# Side-chain swaps in a minibinder against a kinesin light chain

The binder covers a largely helical surface near the N-terminus of the target, a kinesin light chain sequence from Bdelloidea. Aromatic and small nonpolar side chains form the middle of this surface, and charged ones line its edges.

Target sequence: MGDDSKALEFYQKALKIDEISQPSTHPDLATSYNNIGDVYNSMGDYSKALEFHQKALKIRENALPPNHHDFAQSYNNIGMVYSGKGDYSKALSFLEKALVIFQKSLAPNHLHIKMVTNSIDDVKKKM

Starting binder, a 63-residue design with two helices: MDRRRRLLRFLYNAEDQALRPFLRYQYHSVDEEIAKEVQKEYDEFFKDFREFIKELQEEEEKQ

In silico complex, binder last:
């Protein structure tokens, strides 16, 4: 129980270092927000998880071209939070967006395509 | 999911996140005042991180 809180403390310290050293629009900050979102999702705090994953997505939208695979990573992460919440309809919507982008940007047998496809299958079984 | 494996993954990802800006400023030298502040915060992070990893390893050895 407290172990995830300790990870969050380290991520918050790392975020402070990022914020000191680079502008608020830098892609590394998107990675930092994404990591914090993953910890909140693991803790079951889906509201905070979505908040931080959307912060990461917003930075990526302003900094990256439309088919960059980091967009797909953000959509995948948001989809996984909705799956954790039990909102399988929204989860599927976001995971399918991620899959489309990964297919445009990665080789067909890439690990990320396999992972998101498995996640889509898992969500569909729960629907 | 193995709760310990998840925690270790999170912890090492946090270390990587802290390491990137530290290495950037150590090798690129764009602003000495920012570099000193980054160094200070990284040193505190790394000290706390090593102590916590050691505690986890000692707990594992007792199991």
């Amino acid at each position: 129980m407290g172990d995830d809180s300790k990870a969050l403390e380290f991520y918050q310290k790392a975020l402070k270092i990022d914020e000191i050293s680079q502008p608020s629009t830098h892609p590394d900050l998107a990675t930092s927000y994404n990591n914090i979102g993953d910890v909140y999702n693991s803790m079951g705090d889906y509201s905070k998880a979505l908040e931080f994953h959307q912060k990461a997505l917003k930075i990526r939208e302003n900094a990256l071209p439309p088919n960059h695979h980091d967009f797909a990573q953000s959509y995948n992460n948001i989809g996984m939070v909705y799956s954790g919440k039990g909102d399988y309809s929204k989860a599927l919507s976001f995971l399918e967006k991620a899959l489309v982008i990964f297919q445009k940007s990665l080789a067909p047998n890439h690990l990320h395509i396999k992972m998101v496809t498995n996640s889509i299958d898992d969500v569909k079984k729960k629907m | 999911m193995d709760r310990r494996r998840r925690l270790l993954r999170f912890l090492y990802n946090a270390e990587d996140q802290a390491l990137r800006p530290f290495l950037r400023y150590q090798y690129h030298s764009v602003d000495e005042e920012i570099a000193k502040e980054v160094q200070k915060e990284y040193d505190e992070f790394f000290k706390d991180f090593r102590e916590f990893i050691k505690e986890l390893q000692e707990e594992e050895e007792k199991q």

Structures and outcomes alike are computed rather than measured, with binding judged from a model's rating of the interface. Each variant is built on, and compared with, the best design so far, called the incumbent. Swaps always refer to the binder.

## Q17Y

With Q17Y, predicted binding is much weaker. Gln17, in the first helix, lies against target Tyr11 and Ala14 and hydrogen-bonds to Ser32 and Asn35. The variant cannot be placed reliably, but a bulky ring probably cannot reproduce the bonds of the slender amide.

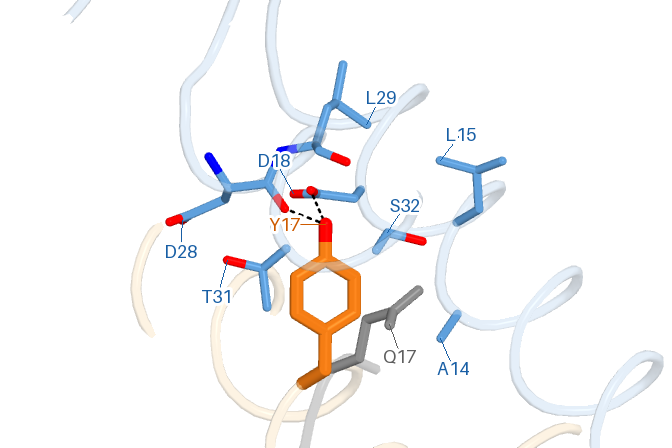
Q17Y near target Ala14, Asp28, Thr31 and Ser32, with the old side chain gray, the new one orange and target residues blue. Each close-up shows one of several predicted models, with close polar atoms joined by dashes; a bond that most other predictions lack is treated as absent in the text.

## L11Y/R20Q

L11Y/R20Q comes out ahead in the prediction and becomes the incumbent. Leu11 touches target Ala7 and Phe10, whereas tyrosine lies along Gly2, Lys6 and Ala7 and hydrogen-bonds to the Asp3 backbone. Binder Arg20 only grazes target Asp28 and Thr31, and glutamine makes no lasting contact. The new bond is a plausible source of the gain, though neither swap is tested alone.

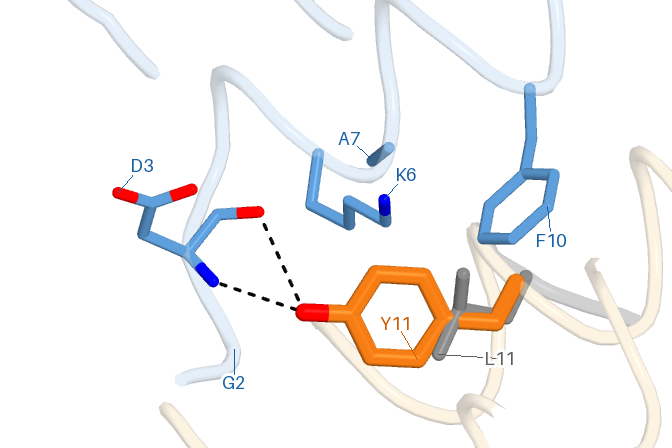
L11Y beside target Gly2, Asp3, Lys6, Ala7 and Phe10.

## F45L

F45L is far inferior by the score. Phe45, in the second helix, rests against target Phe10 and Lys13. No dependable pose emerges with leucine, which suggests that this patch needs the ring's broad face as well as hydrophobicity.

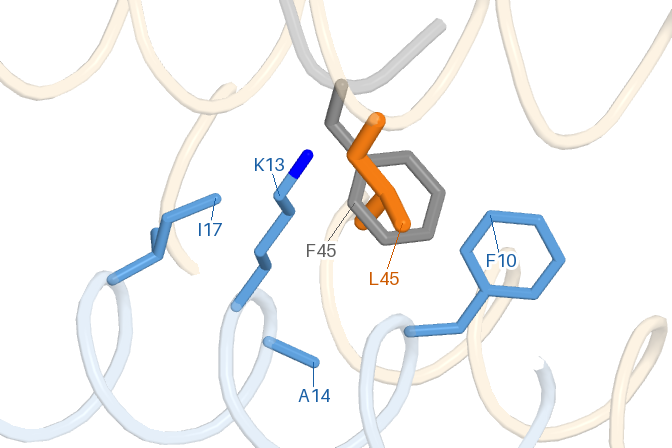
F45L with target Phe10, Lys13, Ala14 and Ile17.

## L7M/A18L

L7M/A18L is expected to be a much weaker binder. In the incumbent, Leu7 touches target Asp3 and Asp4, and Ala18 meets target Ala14. Leucine may crowd that close approach, but the variant's placement is uncertain and the two swaps cannot be separated.

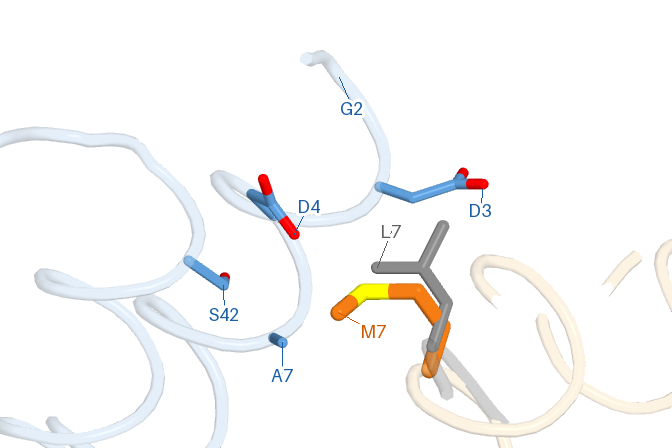
L7M near target Gly2, Asp3, Asp4, Ala7 and Ser42.

## A18S

A18S falls far behind in the prediction and yields no reliable complex. Serine adds only a hydroxyl to the methyl that faces target Ala14. The site thus appears to want a side chain that is both small and nonpolar, which also fits the leucine variant.

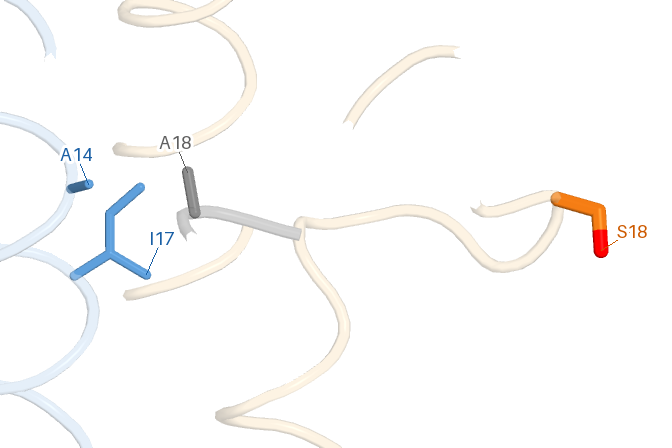
A18S laid onto the earlier design's pose, beside target Ala14 and Ile17.

## R3K/K47R

R3K/K47R leaves predicted binding about level, so the incumbent stays. Arg3 merely brushes target Gly2, Asp3 and Asp4, and lysine finds no stable partner. Position 47 has no persistent target contact with either residue, and both swaps conserve charge.

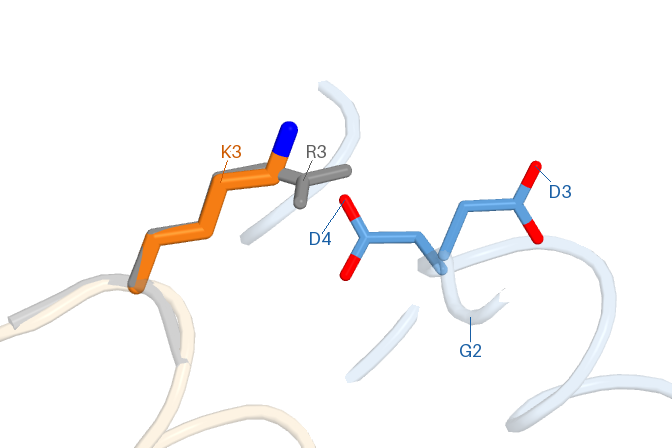
R3K near target Gly2, Asp3 and Asp4.

## D48Y

For D48Y, predicted binding is far weaker. Asp48, in the second helix, forms a salt bridge with target Lys13. The tyrosine variant has no trustworthy pose, and the lost charge, the added bulk or both may be responsible.

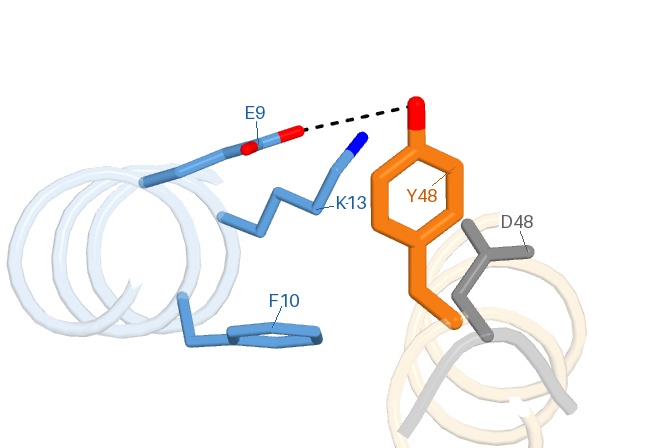
D48Y with target Glu9, Phe10 and Lys13.

## P21A

P21A is superior by the score and is carried forward. Alanine keeps proline's contacts with target Ile17 and Asp18. Elsewhere, binder Arg24 settles against target Asp28 and binder Tyr42 reaches Ile17, while binder Tyr25 loses its bond to the target Ser21 backbone and binder Glu41 leaves Ile17. Alanine restores a backbone NH within the first helix, which may let it sit more favorably.

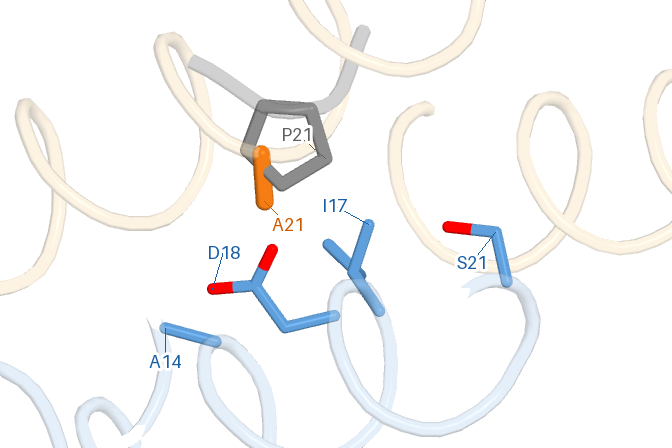
P21A beside target Ala14, Ile17, Asp18 and Ser21.

## F10W/Y25A

F10W/Y25A is expected to be a stronger binder and takes over as incumbent. Tryptophan occupies the same site as phenylalanine, among target Ala7, Tyr11, Asp38, Val39 and Ser42, although a backbone hydrogen bond to target Tyr11 disappears. Binder Ala25 scarcely reaches target Ser21, which Tyr25 rested against. The larger indole may fill its site better, but the contacts show no clear gain and neither swap is isolated.

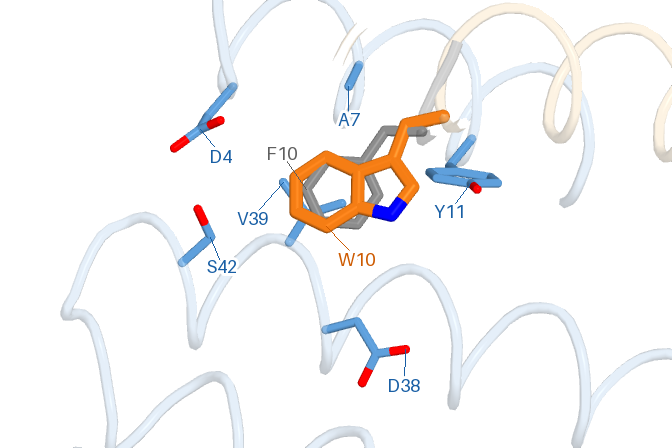
F10W among target Asp4, Ala7, Tyr11, Asp38, Val39 and Ser42.

## R6F/I34V

R6F/I34V comes out behind in the prediction. Arg6 forms a salt bridge with target Asp4 and a hydrogen bond with Ser42, and phenylalanine replaces neither, though binder Arg3 picks up Asp4. Val34 keeps isoleucine's contacts with target Ile20 and Ser21, so losing the arginine is the likelier cause.

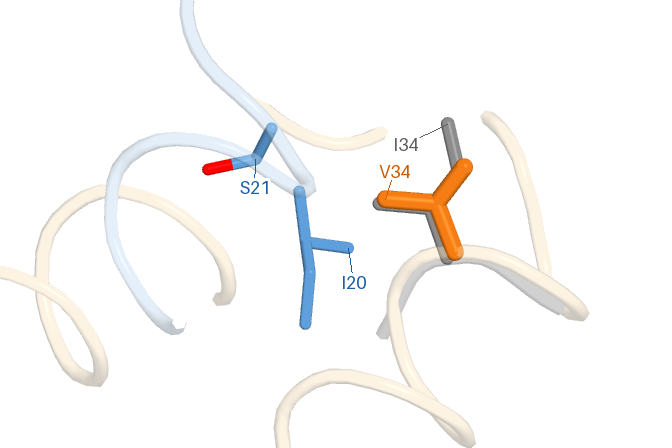
I34V beside target Ile20 and Ser21.

## N13D

N13D is essentially tied by the score and is not kept. Asparagine and the similarly shaped aspartate both lie against target Tyr11, so this contact seems indifferent to the added charge.

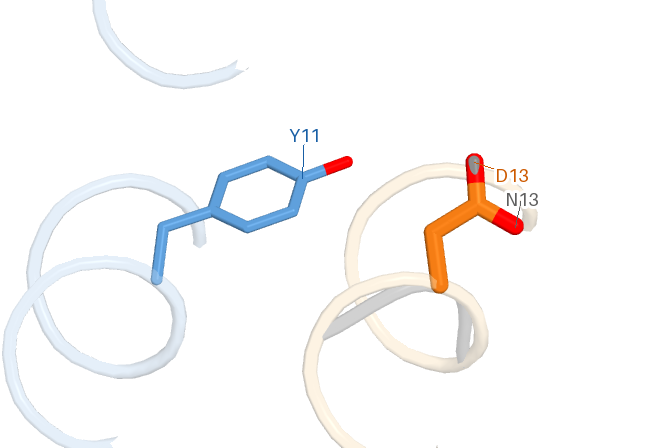
N13D beside target Tyr11.

## Y11S/V38F

Y11S/V38F gives much weaker predicted binding, with no well-defined pose. Serine is probably too short to match binder Tyr11, which spans target Gly2, Lys6 and Ala7 and bonds to the Asp3 backbone. Phenylalanine also adds bulk where binder Val38 meets target Ile20. Either change could account for the drop.

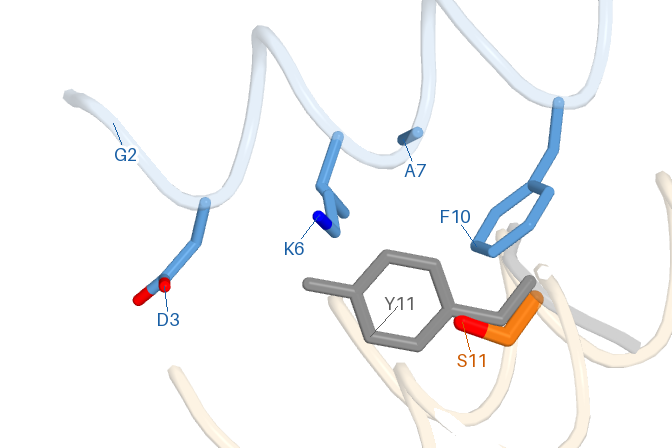
Y11S with target Gly2, Asp3, Lys6, Ala7 and Phe10.

## Y42P/F49Y

Y42P/F49Y lands far behind in the prediction and cannot be positioned with confidence. In the incumbent, Tyr42 touches target Ile17 and Phe49 touches target Phe10. Proline may distort the second helix, and the new hydroxyl at 49 may suit its nonpolar surroundings poorly.

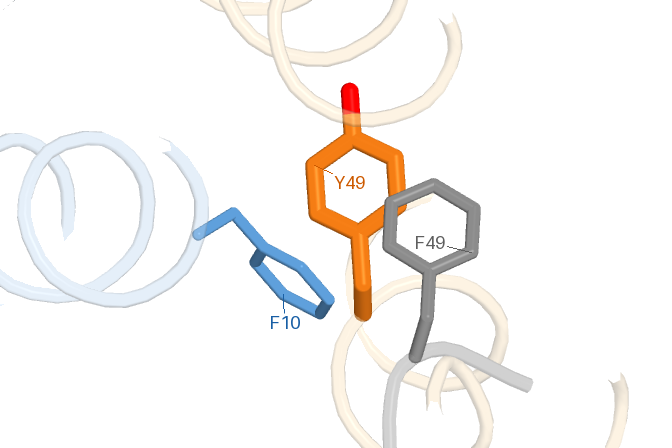
F49Y beside target Phe10.

## L7V/F52M

L7V/F52M is markedly inferior by the score. Val7 keeps target Asp3 but loses Asp4. Phe52 covers target Met1, Gly2, Lys6 and Phe10, whereas methionine reaches only the last two. Binder Glu55 and Glu59 also leave Met1, so the pair seems to loosen the hold on the target's N-terminus.

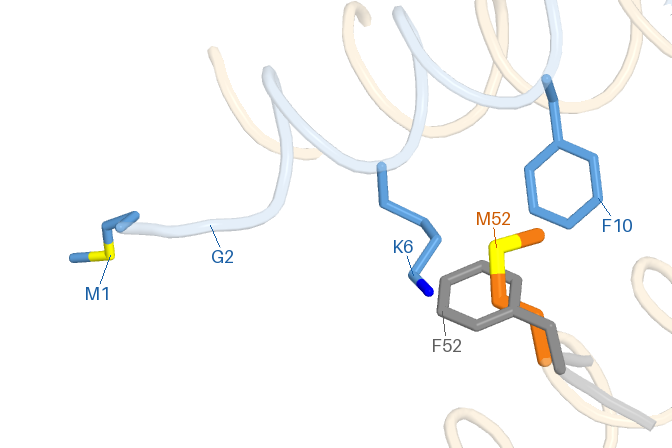
F52M with target Met1, Gly2, Lys6 and Phe10.

## F49K/F52T

F49K/F52T is expected to be a far weaker binder, and its placement is unresolved. Both original rings contact target Phe10. Replacing them with a charged chain and a short polar one probably strips away nonpolar cover and may bring positive charge near target Lys6 and Lys13.

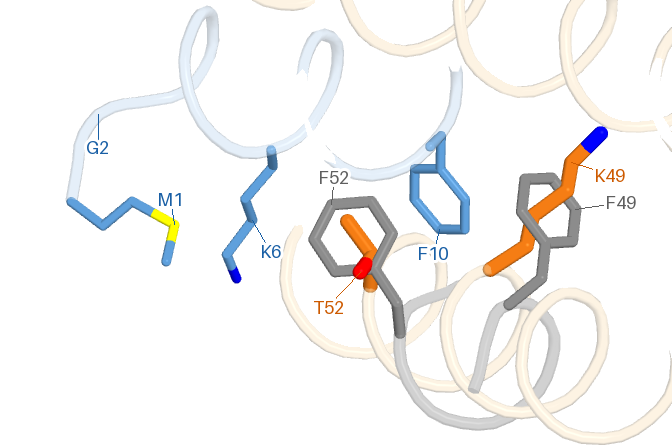
F52T and F49K near target Met1, Gly2, Lys6 and Phe10.

## E59K

With E59K, predicted binding is about unchanged and the incumbent stands. Either residue, near the end of the second helix, touches target Met1. The contact probably relies on the side chain's carbon atoms more than its charge.

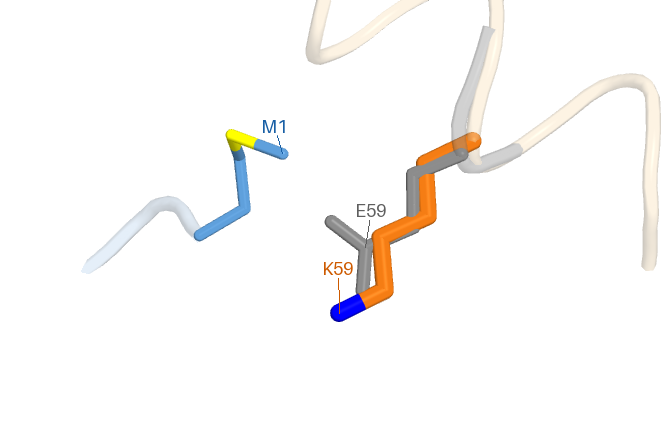
E59K beside target Met1.

## E37R/F49D

E37R/F49D comes out far behind in the prediction. Arg37 touches target Ile20, as glutamate does. Asp49 still meets target Phe10 and gains salt bridges with Lys6 and Lys13, but sits close to the like-charged Glu9. Binder Arg6 and Trp10 also lose target Ser42 and Asp38, respectively. The new ion pairs apparently fail to make up for the lost ring, although the swap at 37 may contribute.

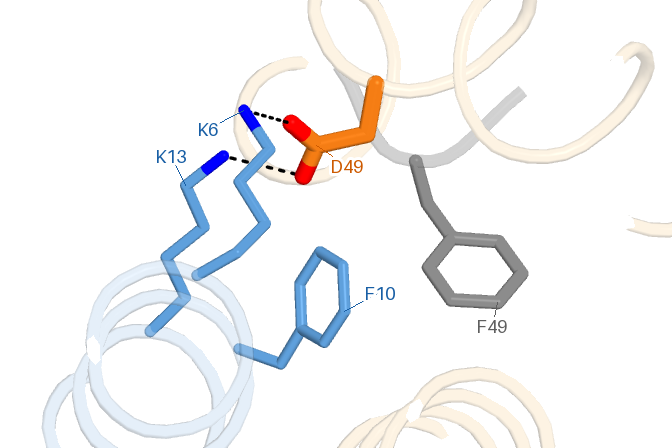
F49D with target Lys6, Phe10 and Lys13.

## A21P/E59G

A21P/E59G makes predicted binding much weaker. Proline retains target Ile17 and Asp18, but binder Arg24 no longer lies against target Asp28, undoing a gain seen with P21A. Gly59 gives up target Met1 and is a poor helix former. The result agrees with the earlier preference for alanine at 21, though glycine may add to the loss.

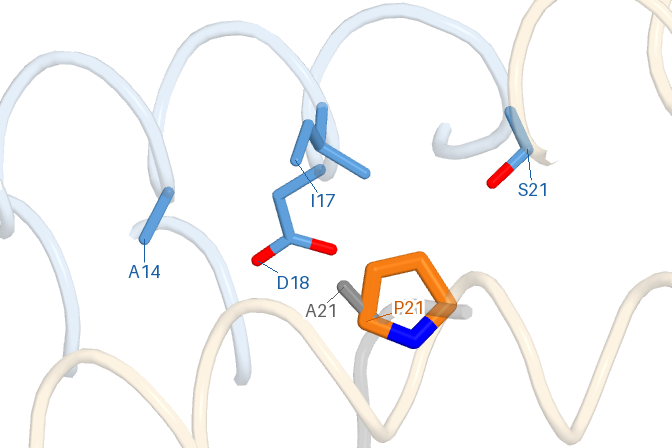
A21P beside target Ala14, Ile17, Asp18 and Ser21.

## The overall best design

The best design carries F10W/L11Y/R20Q/P21A/Y25A. Its predicted binding is much stronger than that of the start, and its interface is modelled with confidence.

Final sequence: MDRRRRLLRWYYNAEDQALQAFLRAQYHSVDEEIAKEVQKEYDEFFKDFREFIKELQEEEEKQ

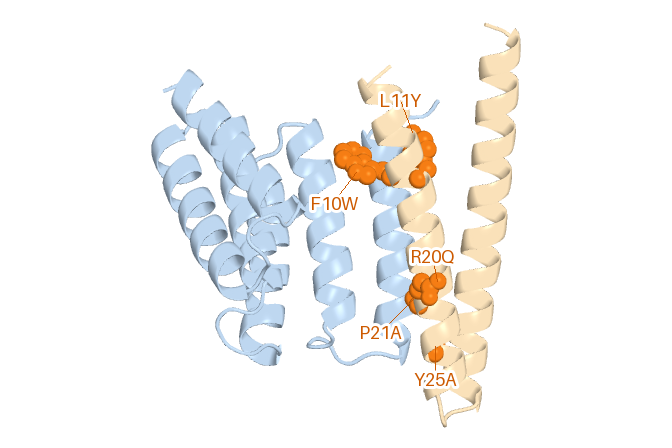
The final complex, with the target pale blue, the binder pale orange and side chains that differ from the start as orange spheres.

## What this target wants from a binder

On the binder's first helix, the predictions favor a large aromatic at 10, in the site around target Tyr11 and Val39, and a tyrosine at 11 that reaches the target Asp3 backbone. Both preferences come from paired swaps. Single swaps support glutamine at 17, bonding to target Ser32 and Asn35, and alanines at 18 and 21, facing target Ala14 and Ile17.

On the second helix, they favor phenylalanines at 45, 49 and 52 around target Phe10, with the most direct evidence at 45. Charged partners flank this core: binder Asp48 pairs with target Lys13 and, on the first helix, Arg6 pairs with target Asp4. Binder positions 3, 13, 47 and 59 tolerate the swaps to similar or oppositely charged residues tried there.

The predictions argue against bulk at 17, a polar or large residue at 18, proline in the contacting helices, and replacing the arginine at 6 or the aspartate at 48 with a ring. They also disfavor trading the aromatic core for smaller or polar side chains, even when new salt bridges form.